Fitting a minibinder to an ArsR-type helix-turn-helix protein

The chemical problem at this site is a mixed surface. Small nonpolar side chains lie among glutamines, histidines and positively charged arginine and lysine. A binder has to cover the nonpolar parts while leaving each polar group either a partner or access to water. The target is an HTH arsR-type domain-containing protein from Gemmatimonadota, possibly a single domain of it, and the binder is a helical protein of 94 residues. Structures and binding effects here all come from computation, and none is an experimental measurement.

Target sequence: MPNTHLVRAIEPAALARAADIIKLLGHAERLKIVEVLENNAATVTEIQDALDLPQAIVSQHLAKMRGCDIVAARRDGNHVYYRIVEPKVHHILNCIRHCDT

Starting binder: SYRSLFRNLSEEEKRKKREEARQFYELMKGEDPPFAEKLLKLLEEGDYELAYAFVLYKIAKDTPVAAELLKEEKGVTEEIYEEMKRDYDEIMRQ

Structure prediction before any mutation:
Amino acid sequence: MPNTHLVRAIEPAALARAADIIKLLGHAERLKIVEVLENNAATVTEIQDALDLPQAIVSQHLAKMRGCDIVAARRDGNHVYYRIVEPKVHHILNCIRHCDT
Amino acid sequence: SYRSLFRNLSEEEKRKKREEARQFYELMKGEDPPFAEKLLKLLEEGDYELAYAFVLYKIAKDTPVAAELLKEEKGVTEEIYEEMKRDYDEIMRQ
Repeated sequence: MPNTHLVRAIEPAALARAADIIKLLGHAERLKIVEVLENNAATVTEIQDALDLPQAIVSQHLAKMRGCDIVAARRDGNHVYYRIVEPKVHHILNCIRHCDT
Repeated sequence: SYRSLFRNLSEEEKRKKREEARQFYELMKGEDPPFAEKLLKLLEEGDYELAYAFVLYKIAKDTPVAAELLKEEKGVTEEIYEEMKRDYDEIMRQ
């Protein structure tokens, strides 16, 4: 049993997962991409246009985030759509959006 | 040959691809230093067609959906894809 005077214990796996998410999203361009994806799935081209980033850059960020299960890709016809699949990302964006100065 | 993908590009399009490869190098310096080291050498040698092909294969290798689209939409035949893979593997072995 954890020490009840000091702390709420976070499960070790949950702590490790959160650390991975935080480490991966510690890149301004990745944060911008997840902000674009917050309310709608988007293609690489749509993300490129929204952020004025080269295709290779967007594609590699998405590959890294998919490898960490933060986003998923779905082919729909001739297009591939990415969407956020990690709920913690929404919480992180909300925290950033409401951070007091 | 993957070099055929560049034959009909304007000089502006070539400049954009060269700049994209340089930006990709800057991203990968911190995330895949062995890859970035080889990409930098290609850029310094001025073989921008090989440098860009090297970038494209890296993306396709890391993202199977991107590999599908590369083959379908960018004029990359299976033969060209295998050439890109062979050159990628050789460069990374050096």

At the start, the binder's second helix lays E20, Q23, F24, L27 and M28 across the target's P54, A56, I57, Q60 and H61, with E31 forming a salt bridge to target R30. I59, on the fourth helix, rests against target A56 and S59. On the fifth helix, V65 and L69 cover the target's strand residue V80, while E68 and E72 pair with its R75. Each trial makes one or more swaps in the incumbent, the best design so far, and is judged against it. Swaps always name binder residues.

Trial 1 makes the swap P64E, and the variant is predicted to bind better. The proline, on the fifth helix, only grazes target R66. The glutamate holds no lasting contact, although neighbouring binder T63 now packs against target A63. A negative charge near an arginine may help, as may a change in the local backbone, but the contacts do not settle it. E64 is carried forward.

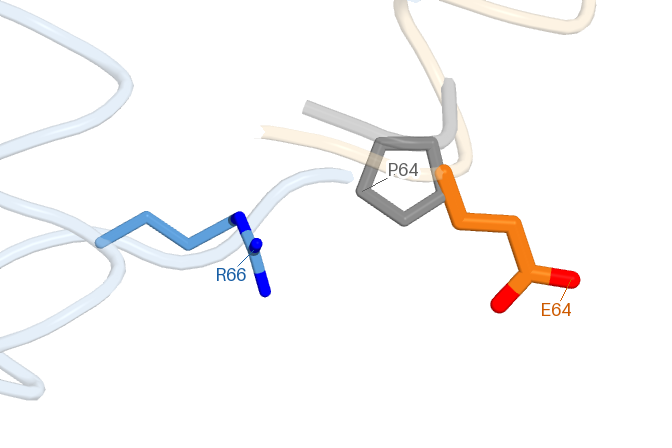
P64E near target R66, with the old side chain in gray, the new one in orange and target residues in blue. These views use one predicted model apiece and draw its polar contacts as dashes; some don't hold up in repeat predictions, and the text doesn't count them.

In trial 2, I59F is predicted to bind worse. Isoleucine packs against target A56 and S59, and phenylalanine keeps these while extending to Q55. The ring is probably too bulky for a spot facing such short side chains, so touching more of the target brings no benefit. The incumbent stays.

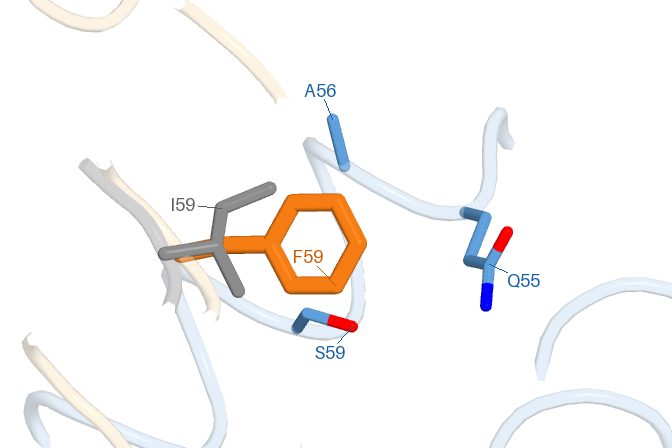
I59F with target Q55, A56 and S59.

Trial 3 tries E31Q, which is predicted to bind much worse. The glutamate's salt bridge with target R30 gives way to a complex that cannot be placed with confidence. Glutamine has nearly the same shape but no charge, which suggests that the charge is what counts. E31 is retained.

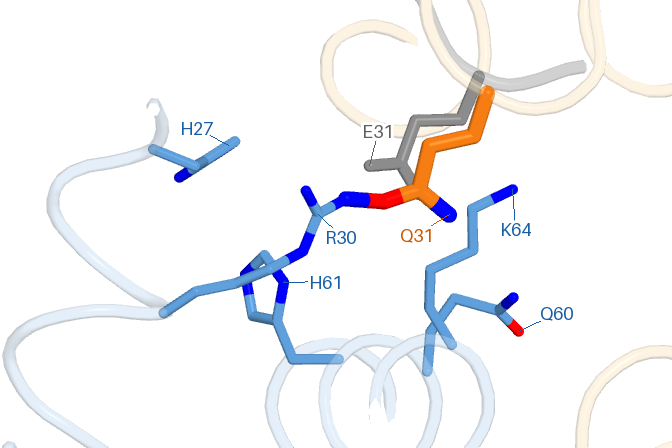
E31Q with target H27, R30, Q60, H61 and K64.

With I59T, trial 4 is predicted to bind better. Threonine still meets target A56 but lets go of S59, and nearby binder D62 gains a hydrogen bond to target Q60. Threonine is branched like isoleucine but shorter and more polar, and may let the fourth helix settle more comfortably here. T59 enters the incumbent.

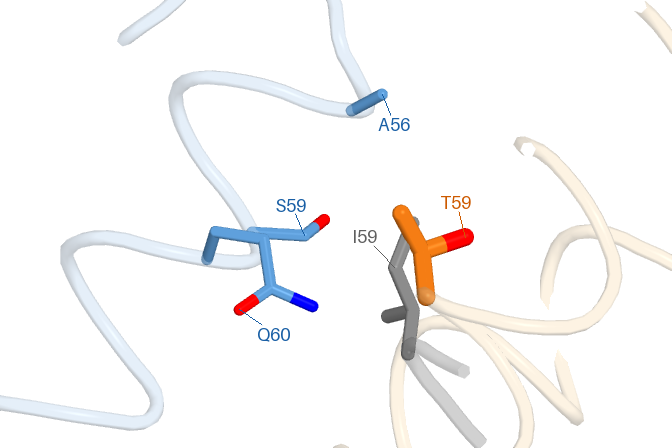
I59T with target A56, S59 and Q60.

The swap in trial 5 is L27K, and predicted binding is much worse. Leucine, on the second helix, lies against target I57 and H61, whereas the lysine variant has no reliable docked arrangement. A likely cause is the cost of stripping water from a charged group at a nonpolar contact. The swap is dropped.

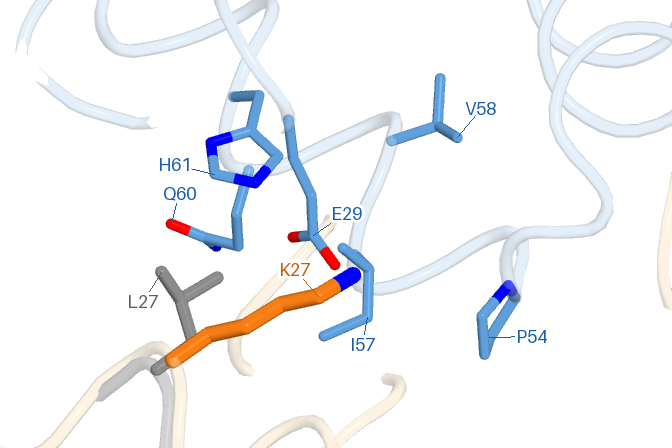
L27K, laid onto the earlier design's pose, with target E29, I57, Q60 and H61.

Trial 6, L27M, is predicted to bind about as well as the incumbent. Methionine keeps the leucine's contacts with target I57 and H61 and also reaches Q60. A flexible nonpolar chain of similar volume seems able to do the same job, but without an advantage, so leucine stays.

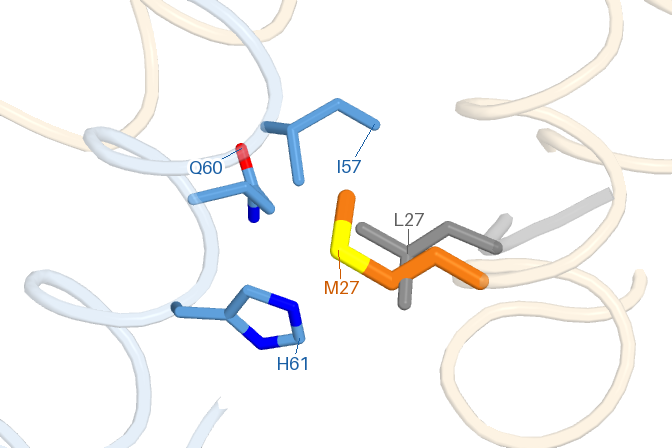
L27M with target I57, Q60 and H61.

M28Y, in trial 7, is predicted to bind much worse. Methionine packs against target Q60, and with tyrosine the binder's position becomes uncertain. A broad, rigid ring may not fit where a slender chain bends into place, though no dependable structure is available to show this. M28 remains.

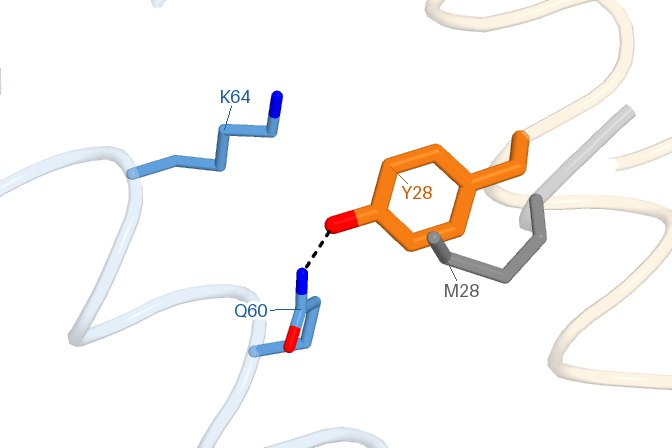
M28Y with target Q60 and K64.

Trial 8 introduces T59M, and this variant is predicted to bind much worse. Where threonine meets only target A56, methionine spreads over Q55, A56 and S59, and binder E31 loses a hydrogen bond to target H27. Phenylalanine also reached Q55, so long side chains here may push the binder out of register. Threonine is kept.

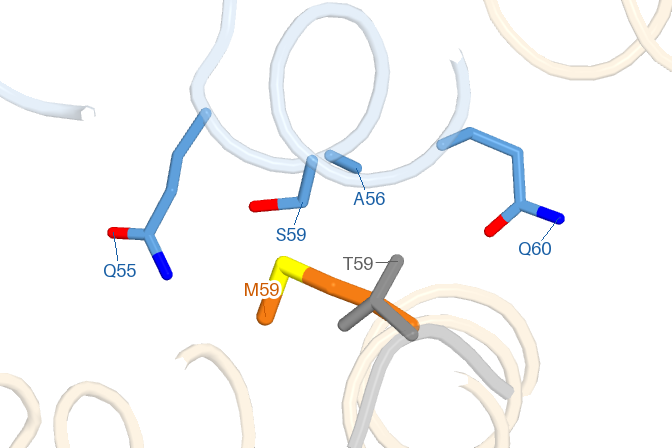
T59M with target Q55, A56, S59 and Q60.

For L27E in trial 9, the prediction is much worse binding. Leucine's packing on target I57 and H61 is replaced by no trustworthy pose. Lysine fared the same way, so the trouble appears to be a buried charge of either sign. The incumbent is unchanged.

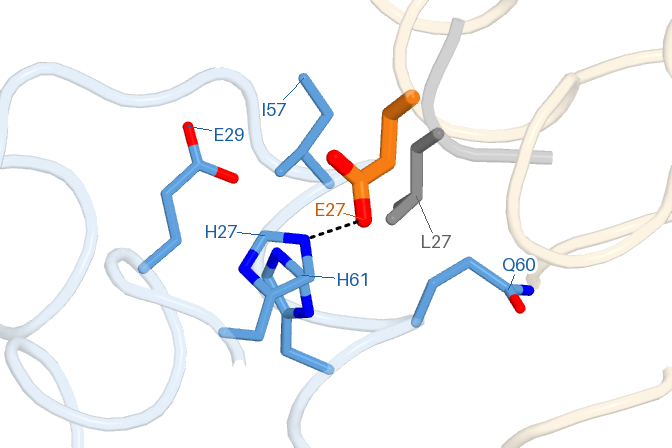
L27E with target H27, E29, I57, Q60 and H61.

Trial 10 makes E31R, predicted to bind much worse. In the current incumbent, the glutamate hydrogen-bonds to target H27 and forms salt bridges with R30 and K64. The arginine variant cannot be docked convincingly, plausibly because it sets a positive charge among positive neighbours. Together with E31Q, this argues for keeping an acid here, and E31 stays.

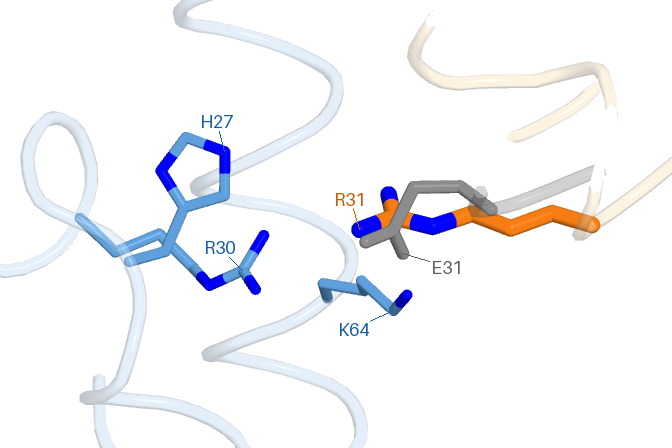
E31R with target H27, R30 and K64.

Trial 11 combines T59I, D62Y and E64P, and the set is predicted to bind much worse. Isoleucine regains target S59. Tyrosine gives up the aspartate's hydrogen bond and packing with target Q60 and, like the restored proline, merely brushes R66. Binder E20 and Q23 gain contacts at target A56 and P54, but E31 loses its bond to target H27. The set undoes both earlier gains and removes negative charge near a basic surface, yet no single swap can be blamed. None is kept.

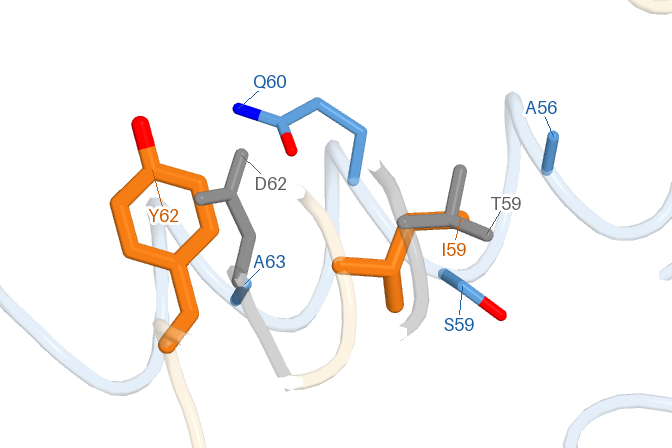
T59I and D62Y with target A56, S59, Q60 and A63.

In trial 12, T63D is predicted to bind much better. This loop threonine makes only glancing contact with target S59, A63 and Y82. Aspartate packs on target A63 and forms a salt bridge with R66, the likeliest source of the gain. Elsewhere, binder E20 packs on target A56 and hydrogen-bonds to its backbone, and binder T59 reaches target S59. The design advances despite losing the contacts of binder D62 with target Q60 and binder V65 with target V80. D63 joins the incumbent.

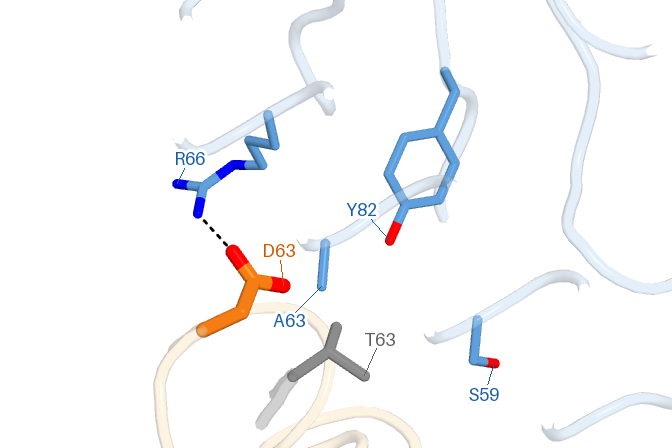
T63D with target S59, A63, R66 and Y82.

Q23M, the swap in trial 13, is predicted to bind worse. Both side chains pack against target P54, so the local contacts explain little. Farther away, binder V65 shifts from target A73 to V80 and Y82, binder D62 regains target Q60, and binder T59 and L69 lose target S59 and V80 respectively. The interface seems to shift as a whole, and the swap is not adopted.

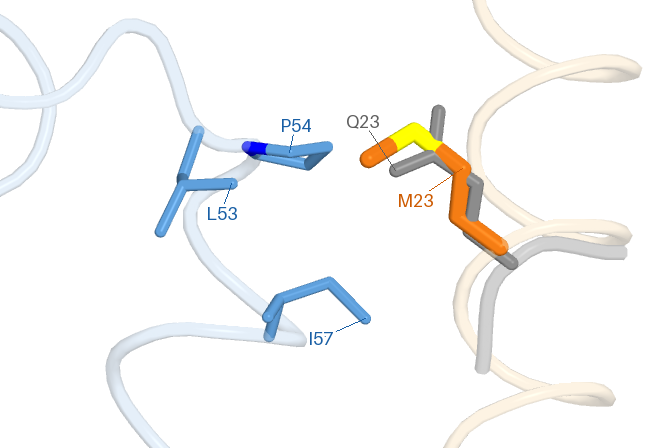
Q23M with target L53, P54 and I57.

Trial 14 brings together E20M, E68F and E73V, and predicted binding is worse. Methionine still covers target P54 and A56 but cannot make the glutamate's hydrogen bond to the A56 backbone. Phenylalanine turns a faint contact with target R75 into packing on R75, N78 and V80. Valine gives up a hydrogen bond to target Q55 and just skims N78. Trading acids for nonpolar surface may suit this basic target poorly, but the individual effects cannot be separated. The incumbent stands.

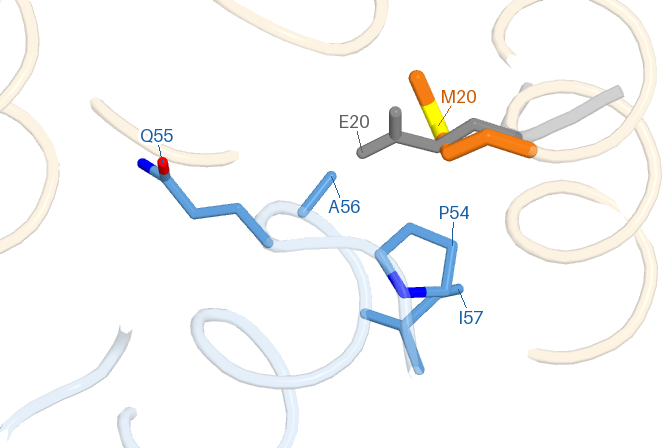
E20M with target P54, Q55, A56 and I57.

Trial 15 tests F24L, which is predicted to bind about the same. Phenylalanine spans target A56, I57 and Q60, and leucine keeps I57 and Q60. New hydrogen bonds, from binder E20 to the target's Q55 backbone and from binder D62 to target Q60, may offset the lost packing. F24 is left in place.

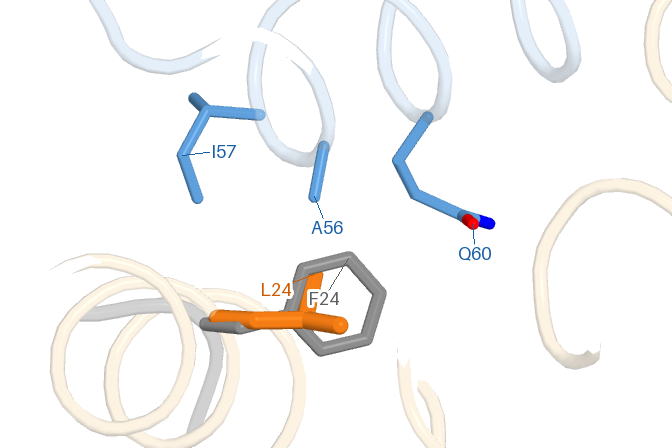
F24L with target A56, I57 and Q60.

With L27W, trial 16 is predicted to bind worse. Leucine now packs on target H27, Q60 and H61, while tryptophan packs on I57, Q60 and H61 and hydrogen-bonds to E29 and H61. Despite some polar gains elsewhere, binder E20 loses its hold on target A56 and binder M28 comes off target Q60. The large ring probably makes its own contacts at its neighbours' expense. Leucine stays.

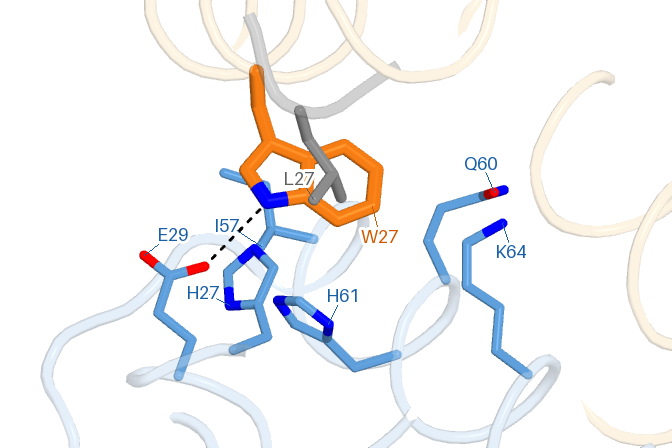
L27W with target H27, E29, I57, Q60, H61 and K64.

E73A in trial 17 leaves predicted binding essentially unchanged. The loop glutamate hydrogen-bonds to target Q55, whereas alanine has no stable partner, and binder D62 picks up target Q60. The lost bond may be worth little because water can replace it. The swap is not carried forward.

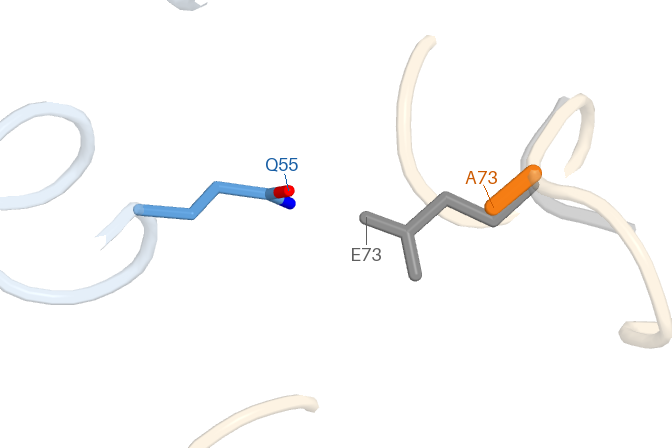
E73A with target Q55.

Trial 18 makes F24Q, and the variant is predicted to bind about equally well. Like leucine, glutamine keeps target I57 and Q60 and loses A56, while binder M28 gains packing on target K64. The position evidently needs neither an aromatic ring nor a wholly nonpolar side chain. The incumbent keeps F24.

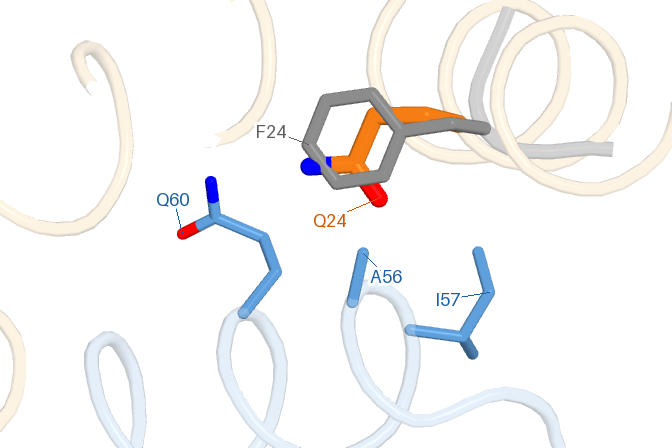
F24Q with target A56, I57 and Q60.

Trial 19 combines A21N, Q23M and T59I, and is predicted to bind better. Position 21 has no persistent target contact before or after. Methionine extends the glutamine's packing on target P54 to I57, and isoleucine adds target Q60 to A56 and S59. Broader nonpolar coverage could explain the gain, but Q23M alone was unfavourable, isoleucine earlier lost to threonine, and A21N is untested alone. The credit belongs to the combination in this background, and all three swaps are kept.

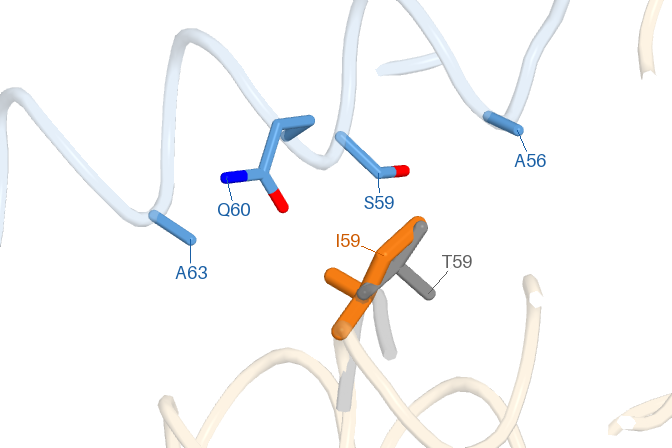
T59I with target A56, S59, Q60 and A63.

This is the best design overall, predicted to bind much better than the start and with a confidently modelled interface. It carries A21N, Q23M, T63D and P64E, with position 59 back at isoleucine. Binder E64 now joins D63 in forming a salt bridge with target R66.

Final binder: SYRSLFRNLSEEEKRKKREENRMFYELMKGEDPPFAEKLLKLLEEGDYELAYAFVLYKIAKDDEVAAELLKEEKGVTEEIYEEMKRDYDEIMRQ

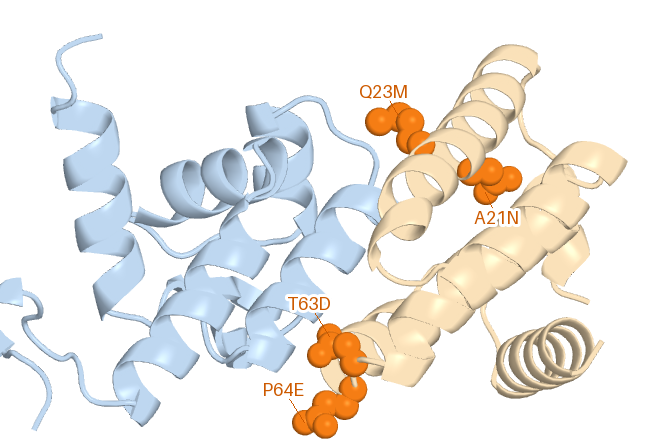
The final complex, with the target in pale blue, the binder in pale orange and side chains that differ from the start as orange spheres.

For this target, the predictions favor a snug, largely nonpolar centre bordered by acids. Binder position 31 needs a negative charge facing target R30, and aspartate at 63 facing R66 gives the largest single predicted gain, with glutamate favored beside it at 64. E68 and E72 pair with target R75, and E20 bonds to the A56 backbone, though none was tested alone. In the centre, the predictions favor leucine or methionine at 27, methionine over tyrosine at 28, and a compact branched residue at 59, threonine or isoleucine depending on the other swaps. Methionine at 23 is favored only in combination, and positions 24 and 73 tolerate the changes tried. The things to avoid are a neutral or positive residue at 31, a charge or a large ring at 27, and long or bulky side chains at 59, even when they touch more of the target.